# Nanobody mutations against a Phycicoccus Fur family regulator

Our target is a Fur family ferric uptake transcriptional regulator from Phycicoccus.

Target sequence: MNPAVGYLTHLADQEGVTPIHNHEPSFWLRARLVDLHSRWNTGRMLTCRHVLTQPGGVFITALWLPEVMVCTSCAVDALRLPAAADLTCDRCSAPDPKTRAVAVDEQGVIVTFGLCPDCYRREMPA

Starting nanobody, numbered sequentially along the chain: QVQLQESGGGLVQAGGSLRLSCAASGSSIRFSLMGWYRQAPGKQREFVAISFLESTRYAGSVKGRFTISRDNAKNTVYLQMNSLEPEDTAVYYCNVTRGRVEYWGQGTQVTVSA

In silico complex, binder last:
Amino acid sequence: MNPAVGYLTHLADQEGVTPIHNHEPSFWLRARLVDLHSRWNTGRMLTCRHVLTQPGGVFITALWLPEVMVCTSCAVDALRLPAAADLTCDRCSAPDPKTRAVAVDEQGVIVTFGLCPDCYRREMPA
Amino acid sequence: QVQLQESGGGLVQAGGSLRLSCAASGSSIRFSLMGWYRQAPGKQREFVAISFLESTRYAGSVKGRFTISRDNAKNTVYLQMNSLEPEDTAVYYCNVTRGRVEYWGQGTQVTVSA
């Protein structure tokens, strides 16, 4: 089992973060993931020290703070999980009291973000 | 809500030093992304330094001369500026990013005379 998938289950159970299992991400999400890969490939990420000391660890970033990557033990505080706590949709930028926190596994890095109900429907498989 | 107040700017001769402070109120900055930016007359605001936990990053033009630091107990971030040059003349702004929200200070003027 991919360790990132195991941590997604933990996030769903303990932090209320809904995994998105999408083989074909939306155009919007694909663009966000391309941008993240560019950042990761430049080596310009700001991290907790555990990212440097934990080979093979699970790392987390958020679309609202894409400069930052942290380990699982730092994530709740550093990223202020769950993402829905500030009730702002990361897709449309609108405040919505029904915004929910979601996450995807992108090649062993967990990417979390918040979606209002309309954007959530657009991002979920039919 | 986070409010930011910069201080420590002023007039200094080339080669001199200044320490800027940015005091935050309203919430702890411990897990915040903290930065310094500057804007010279007629130019766009540019990145100077950024700090997150133990990680720091600097603009190439200031690396080795400027040091960002923080004191979480005082809820304050600092920029130590050494070997100042006239090209460092600008209004310096503190930025705090907490979750999805950016907070900016009002700026403090730094003027470096030849």

Every structure and binding effect here is a prediction from evaluating computer-built interfaces, not a measurement.

## CDR2, CDR3 and the target's loops

We begin with F52->R and R57->K, both in the binder's CDR2, and predicted affinity decreases sharply. In the parent sequence, F52 rests against the target's L46, T47, V68 and V70, while R57 hydrogen-bonds to the backbone of the target's R44. The variant cannot be placed reliably, so we have no new contacts to read. A charge in that largely hydrophobic patch is a plausible cause, though the mutations are not separated.

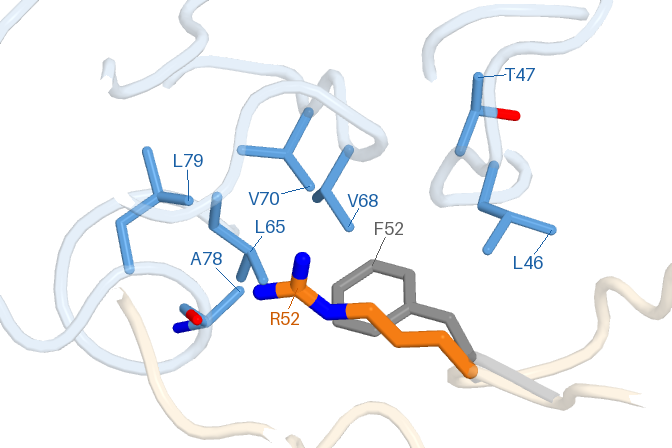
F52->R near target L46, T47, V68 and V70, with the variant overlaid on the earlier pose, the old side chain gray, the new one orange and target residues blue. Here and below, any dashes link polar atoms that lie close in one sampled model; a bond that most other predictions lack is treated as absent in the text.

Trial 2 pairs T56->Y in CDR2 with R100->P in CDR3, and it comes out behind in the prediction. Position 56 only grazes the target's L46 either way. R100, however, lies against the target's W64, forms salt bridges with D86 and D90, and hydrogen-bonds to the backbone of T88. Proline touches W64, A85 and D86 but offers neither charge nor a hydrogen-bond donor, which probably explains the loss.

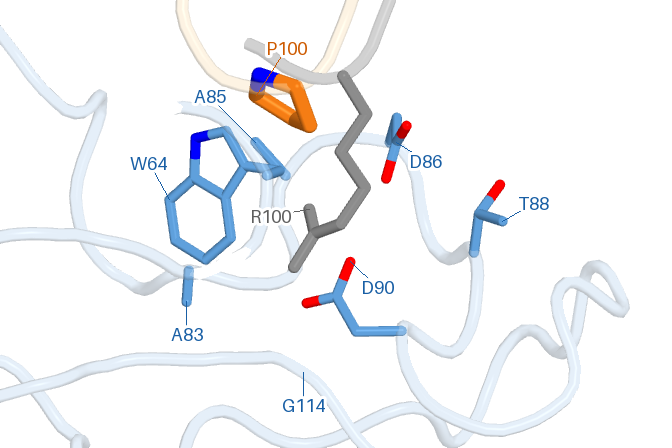
R100->P beside target W64, A85, D86, T88 and D90.

Next is a single CDR3 mutation, T97->R, and predicted affinity increases. Threonine hardly reaches the target's L65, whereas the longer, positive arginine forms a salt bridge with the target's E67, the likely source of the gain. Elsewhere, the binder's L33 meets V68, and its E54 and S55 add hydrogen bonds to R49 and T47, although R100 loses its packing against T88. This variant becomes the parent sequence.

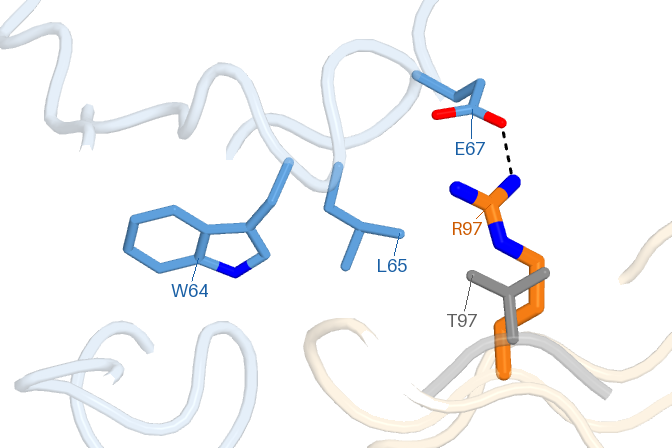
T97->R with target W64, L65 and E67.

With E54->D and R100->Y, trial 4 falls behind the parent sequence in the prediction. Aspartate at 54 keeps the hydrogen bond to the backbone of the target's R49. Tyrosine at 100 still touches the target's W64, but trades the salt bridge with D90 for a hydrogen bond and leaves D86. The binder's R98 gains a backbone hydrogen bond to R80, while F52 loses A78. The missing charge at 100 looks the likelier problem.

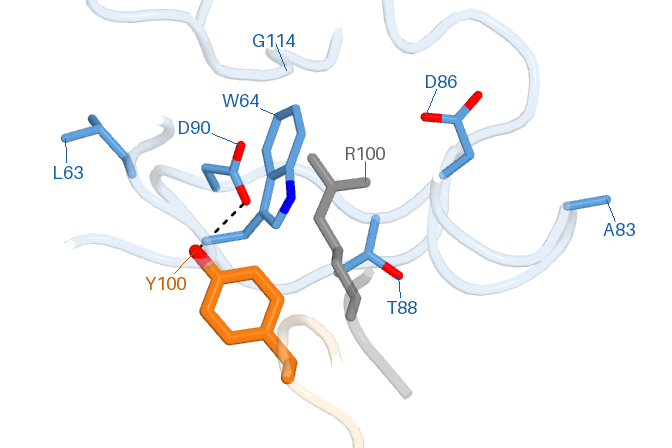
R100->Y near target W64, D86, T88 and D90.

Trial 5 combines F52->I with R100->Y, and the predicted decrease in affinity is large. No dependable pose emerges. Since the previous variant held its place with tyrosine at 100, suspicion falls on position 52. Isoleucine is hydrophobic, but its branched shape may not cover the target's L46, T47, V68, V70 and A78 as a flat ring does.

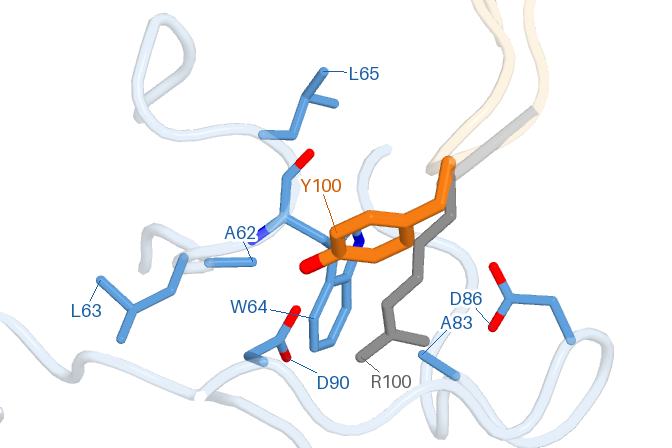
R100->Y near target W64, D86 and D90, with the variant superimposed on the earlier pose.

Now take E54->D alone: predicted affinity is essentially unchanged. The shorter side chain gives up the backbone hydrogen bond and only brushes the target's R49, so that bond seems to matter little. This also points to R100->Y as the cost in trial 4. The parent sequence keeps E54.

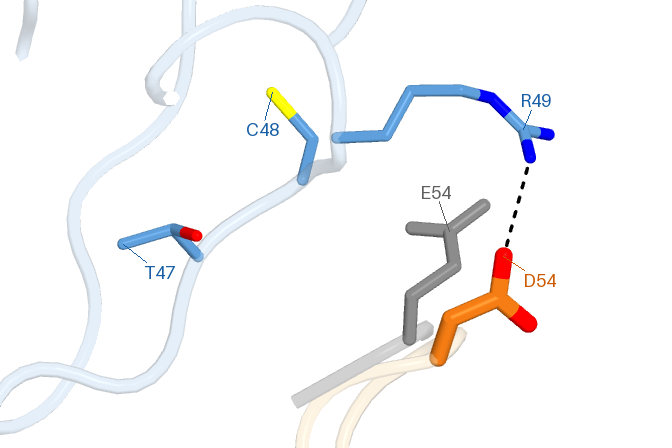
E54->D next to target T47, C48 and R49.

## CDR1 and CDR3 around target residues 64 to 90

In trial 7 we have F31->P in CDR1 and R100->K, a pair that lands far behind in the prediction. F31 normally leans on the target's helical D77 and A78, but proline just skims R80. Lysine, despite its charge, finds no stable partner. The whole binder shifts: its R98 picks up a salt bridge with D86, while F52 loses A78 and CDR2 loses backbone hydrogen bonds to T47 and R49. Either mutation could be driving the move.

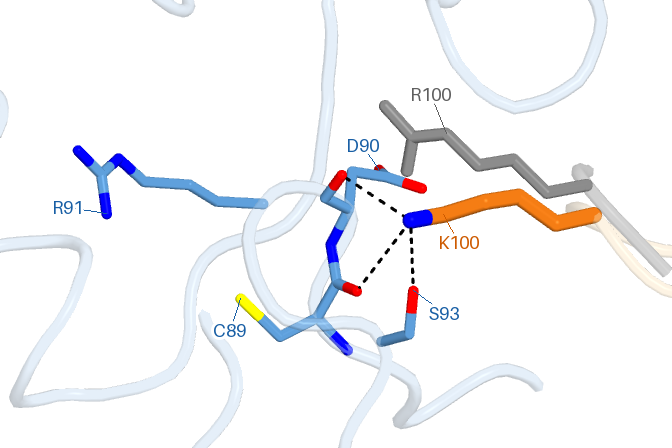
R100->K near target C89, D90, R91 and S93, with the old binder overlaid on the new pose.

Predicted affinity also decreases when F31->P is paired with R100->A, though less severely. The pose moves again. Proline now meets the target's L65, L79 and R80, alanine makes no lasting contact, and the binder's F52 exchanges T47 and V70 for L65. Both shifted variants carry P31, so F31 may help seat the binder, but both also lack R100. The contacts do not clearly explain why alanine fares better than lysine.

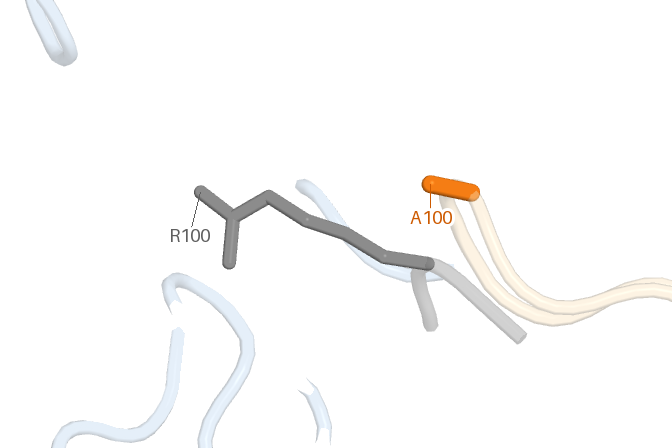
R100->A, with the old binder overlaid on the new pose and no target residue near enough to draw.

Trial 9 brings R97->K and V101->G to CDR3, and this design comes out ahead in the prediction. Lysine preserves the salt bridge with the target's E67 and also lies against L65, a sensible fit for a hydrocarbon chain with a charged tip. Position 101 has no persistent contact before or after, although glycine could let the loop relax. The binder's R57 gains contact with R44, while L33 loses L46 and V68. We cannot divide the credit, and both mutations enter the parent sequence.

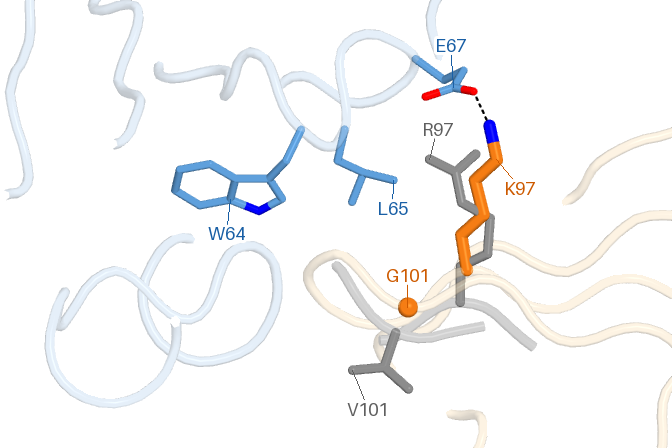
R97->K and V101->G, with target W64, L65 and E67.

## The hydrophobic patch at L46 and the acidic loop at D90

For I50->V with F52->L, both in CDR2, predicted affinity decreases. Valine still touches the target's L46, as isoleucine did. Leucine retains L46 and V68 but misses T47, V70 and A78, and the binder's F31 loses A78 too. L33 regains V68, yet thinner coverage of the patch probably outweighs that.

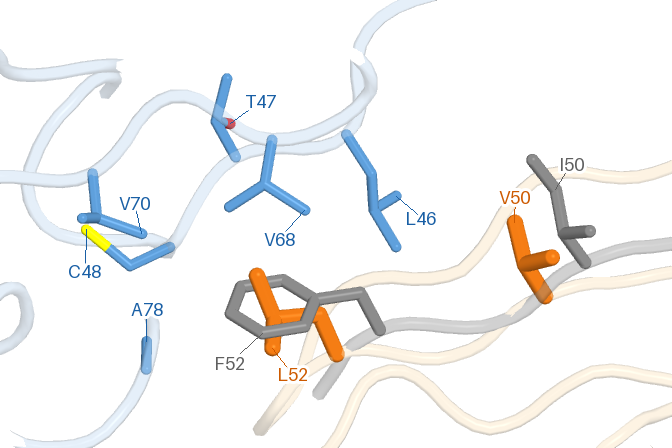
F52->L and I50->V among target L46, T47, V68, V70 and A78.

Trial 11 makes R98->Y and R100->L in CDR3, and finishes well behind in the prediction. Locally, the first looks attractive: R98 sits near the like-charged R80 of the target, and tyrosine replaces that pairing with packing and a hydrogen bond. Leucine at 100 keeps the target's W64 and D86 but cannot bridge to D90. That lost salt bridge fits the earlier trials, although it may not account for so large a drop.

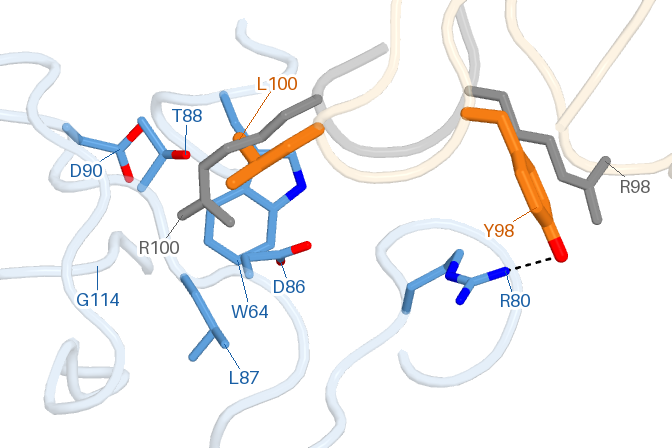
R100->L and R98->Y near target W64, R80, D86 and D90.

F52->T, on its own, produces a steep decrease in predicted affinity. The binder no longer settles into a credible pose. Here we can assign the effect to position 52: a small, polar side chain presumably cannot replace a ring that spans the target's L46, T47, V68, V70 and A78.

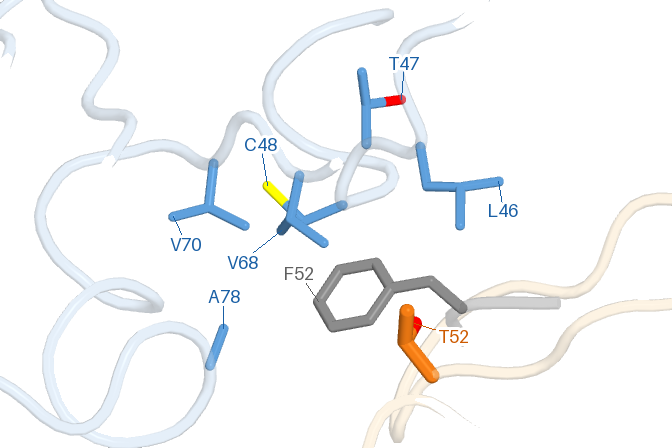
F52->T with target L46, T47, V68, V70 and A78.

Then come F52->D and R100->H, which put the design far behind in the prediction. Its placement is again uncertain. Aspartate would bring a charge to the target's hydrophobic patch, and histidine, shorter and mostly neutral, would be a poor substitute in the salt bridge with the target's D90. Both may contribute.

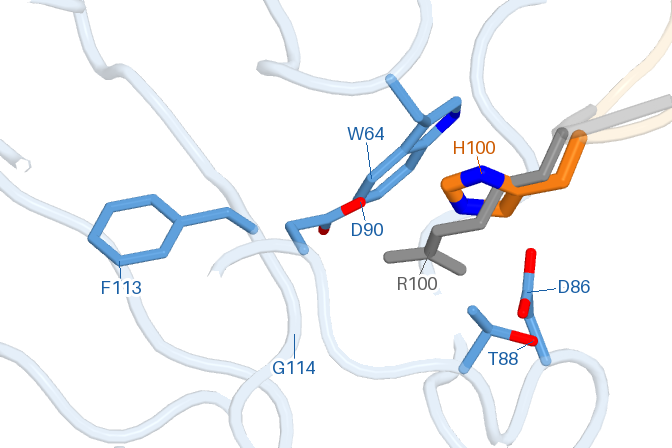
R100->H near target W64, D86, T88 and D90, with the variant superimposed on the earlier pose.

## Charged partners of CDR1 and CDR3

Trial 14 introduces S32->D and M34->V in CDR1, and predicted affinity increases. Neither original residue holds a regular contact with the target. Aspartate now forms a salt bridge with the target's R80, while valine stays out of the interface. The binder's R100 also gains a hydrogen bond to the backbone of A83. The new charge pair is the most visible explanation, but an indirect effect of V34 remains possible. We carry both forward.

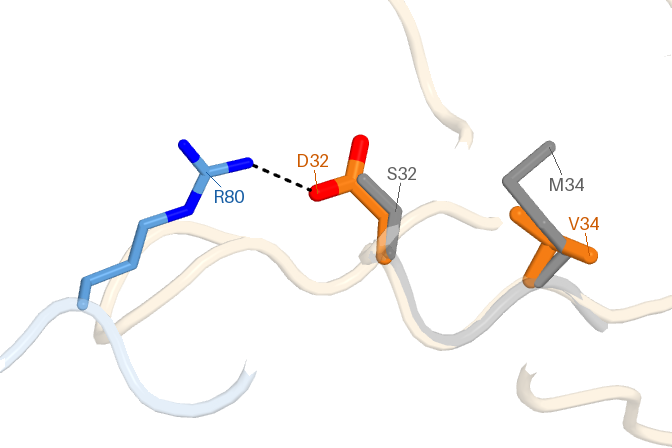
S32->D and M34->V, with target R80.

K97->I together with G101->S trails this new parent sequence in the prediction. Isoleucine gives up the salt bridge and has only glancing contact with the target's L65 and E67. Serine, like glycine, stays clear of the target. Gains by the binder's L33 at V68 and E54 at R49 evidently do not compensate, and R57 loses R44. Taken with trial 3, this suggests that position 97 benefits from a long, positive side chain.

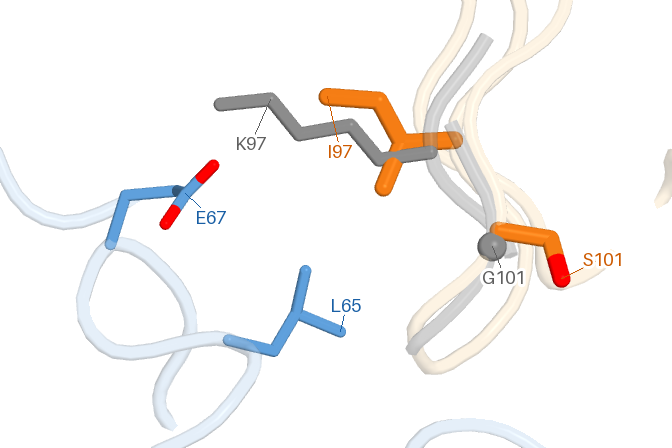
K97->I and G101->S, with target L65 and E67.

Trial 16 applies E54->D and R100->Y to the current parent sequence, and predicted affinity decreases. Position 54 swaps a salt bridge with the target's R49 for a backbone hydrogen bond and contact with C48 and R49. Tyrosine fits against the target's W64, P82, L87, T88 and D90, hydrogen-bonding to D90 and the T88 backbone. But arginine's salt bridges with D86 and D90 are gone, as is its bond to A83. Broad contact apparently does not make up for the lost charge pairs.

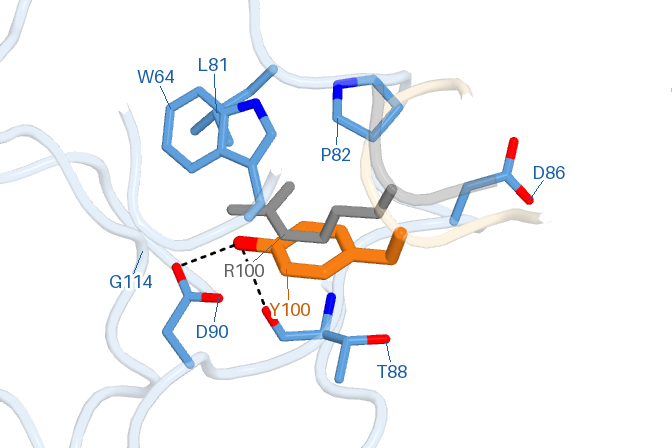
R100->Y among target W64, P82, D86, T88 and D90.

## The whole interface

The best design overall is the one from trial 14, carrying S32->D, M34->V, T97->K and V101->G relative to the start. It comes out far ahead of the starting nanobody in the prediction, with a confidently modelled interface.

Final sequence: QVQLQESGGGLVQAGGSLRLSCAASGSSIRFDLVGWYRQAPGKQREFVAISFLESTRYAGSVKGRFTISRDNAKNTVYLQMNSLEPEDTAVYYCNVKRGRGEYWGQGTQVTVSA

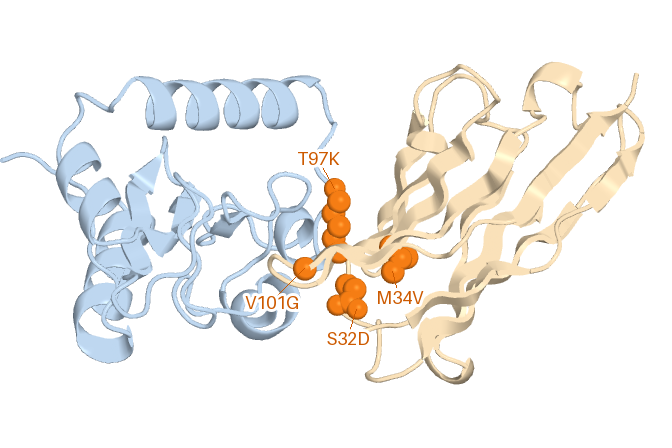
The final complex, with the target pale blue, the binder pale orange and side chains that differ from the start shown as orange spheres.

So what does this target want? The predictions favor phenylalanine at binder position 52, covering the target's L46, T47, V68, V70 and A78, with I50 alongside on L46. They favor arginine at 100, lying against the target's W64 and reaching D86 and D90. Every variant that replaces either F52 or R100 falls behind, although only F52->T tests such a change alone.

Around these anchors, the predictions favor complementary charges: lysine or arginine at 97 for the target's E67, and aspartate at 32 for its R80. Position 54, facing the target's R49, accepts either acidic residue in the one isolated comparison. V34 and G101 accompany gains without touching the target, so their own value is unresolved.

The predictions argue against small, charged or aliphatic replacements for F52, against giving up arginine at 100 even for a ring with many contacts, and against short, uncharged residues at 97. More tentatively, they favor keeping F31 against the target's D77, since both variants with proline there shift the binder out of its earlier pose.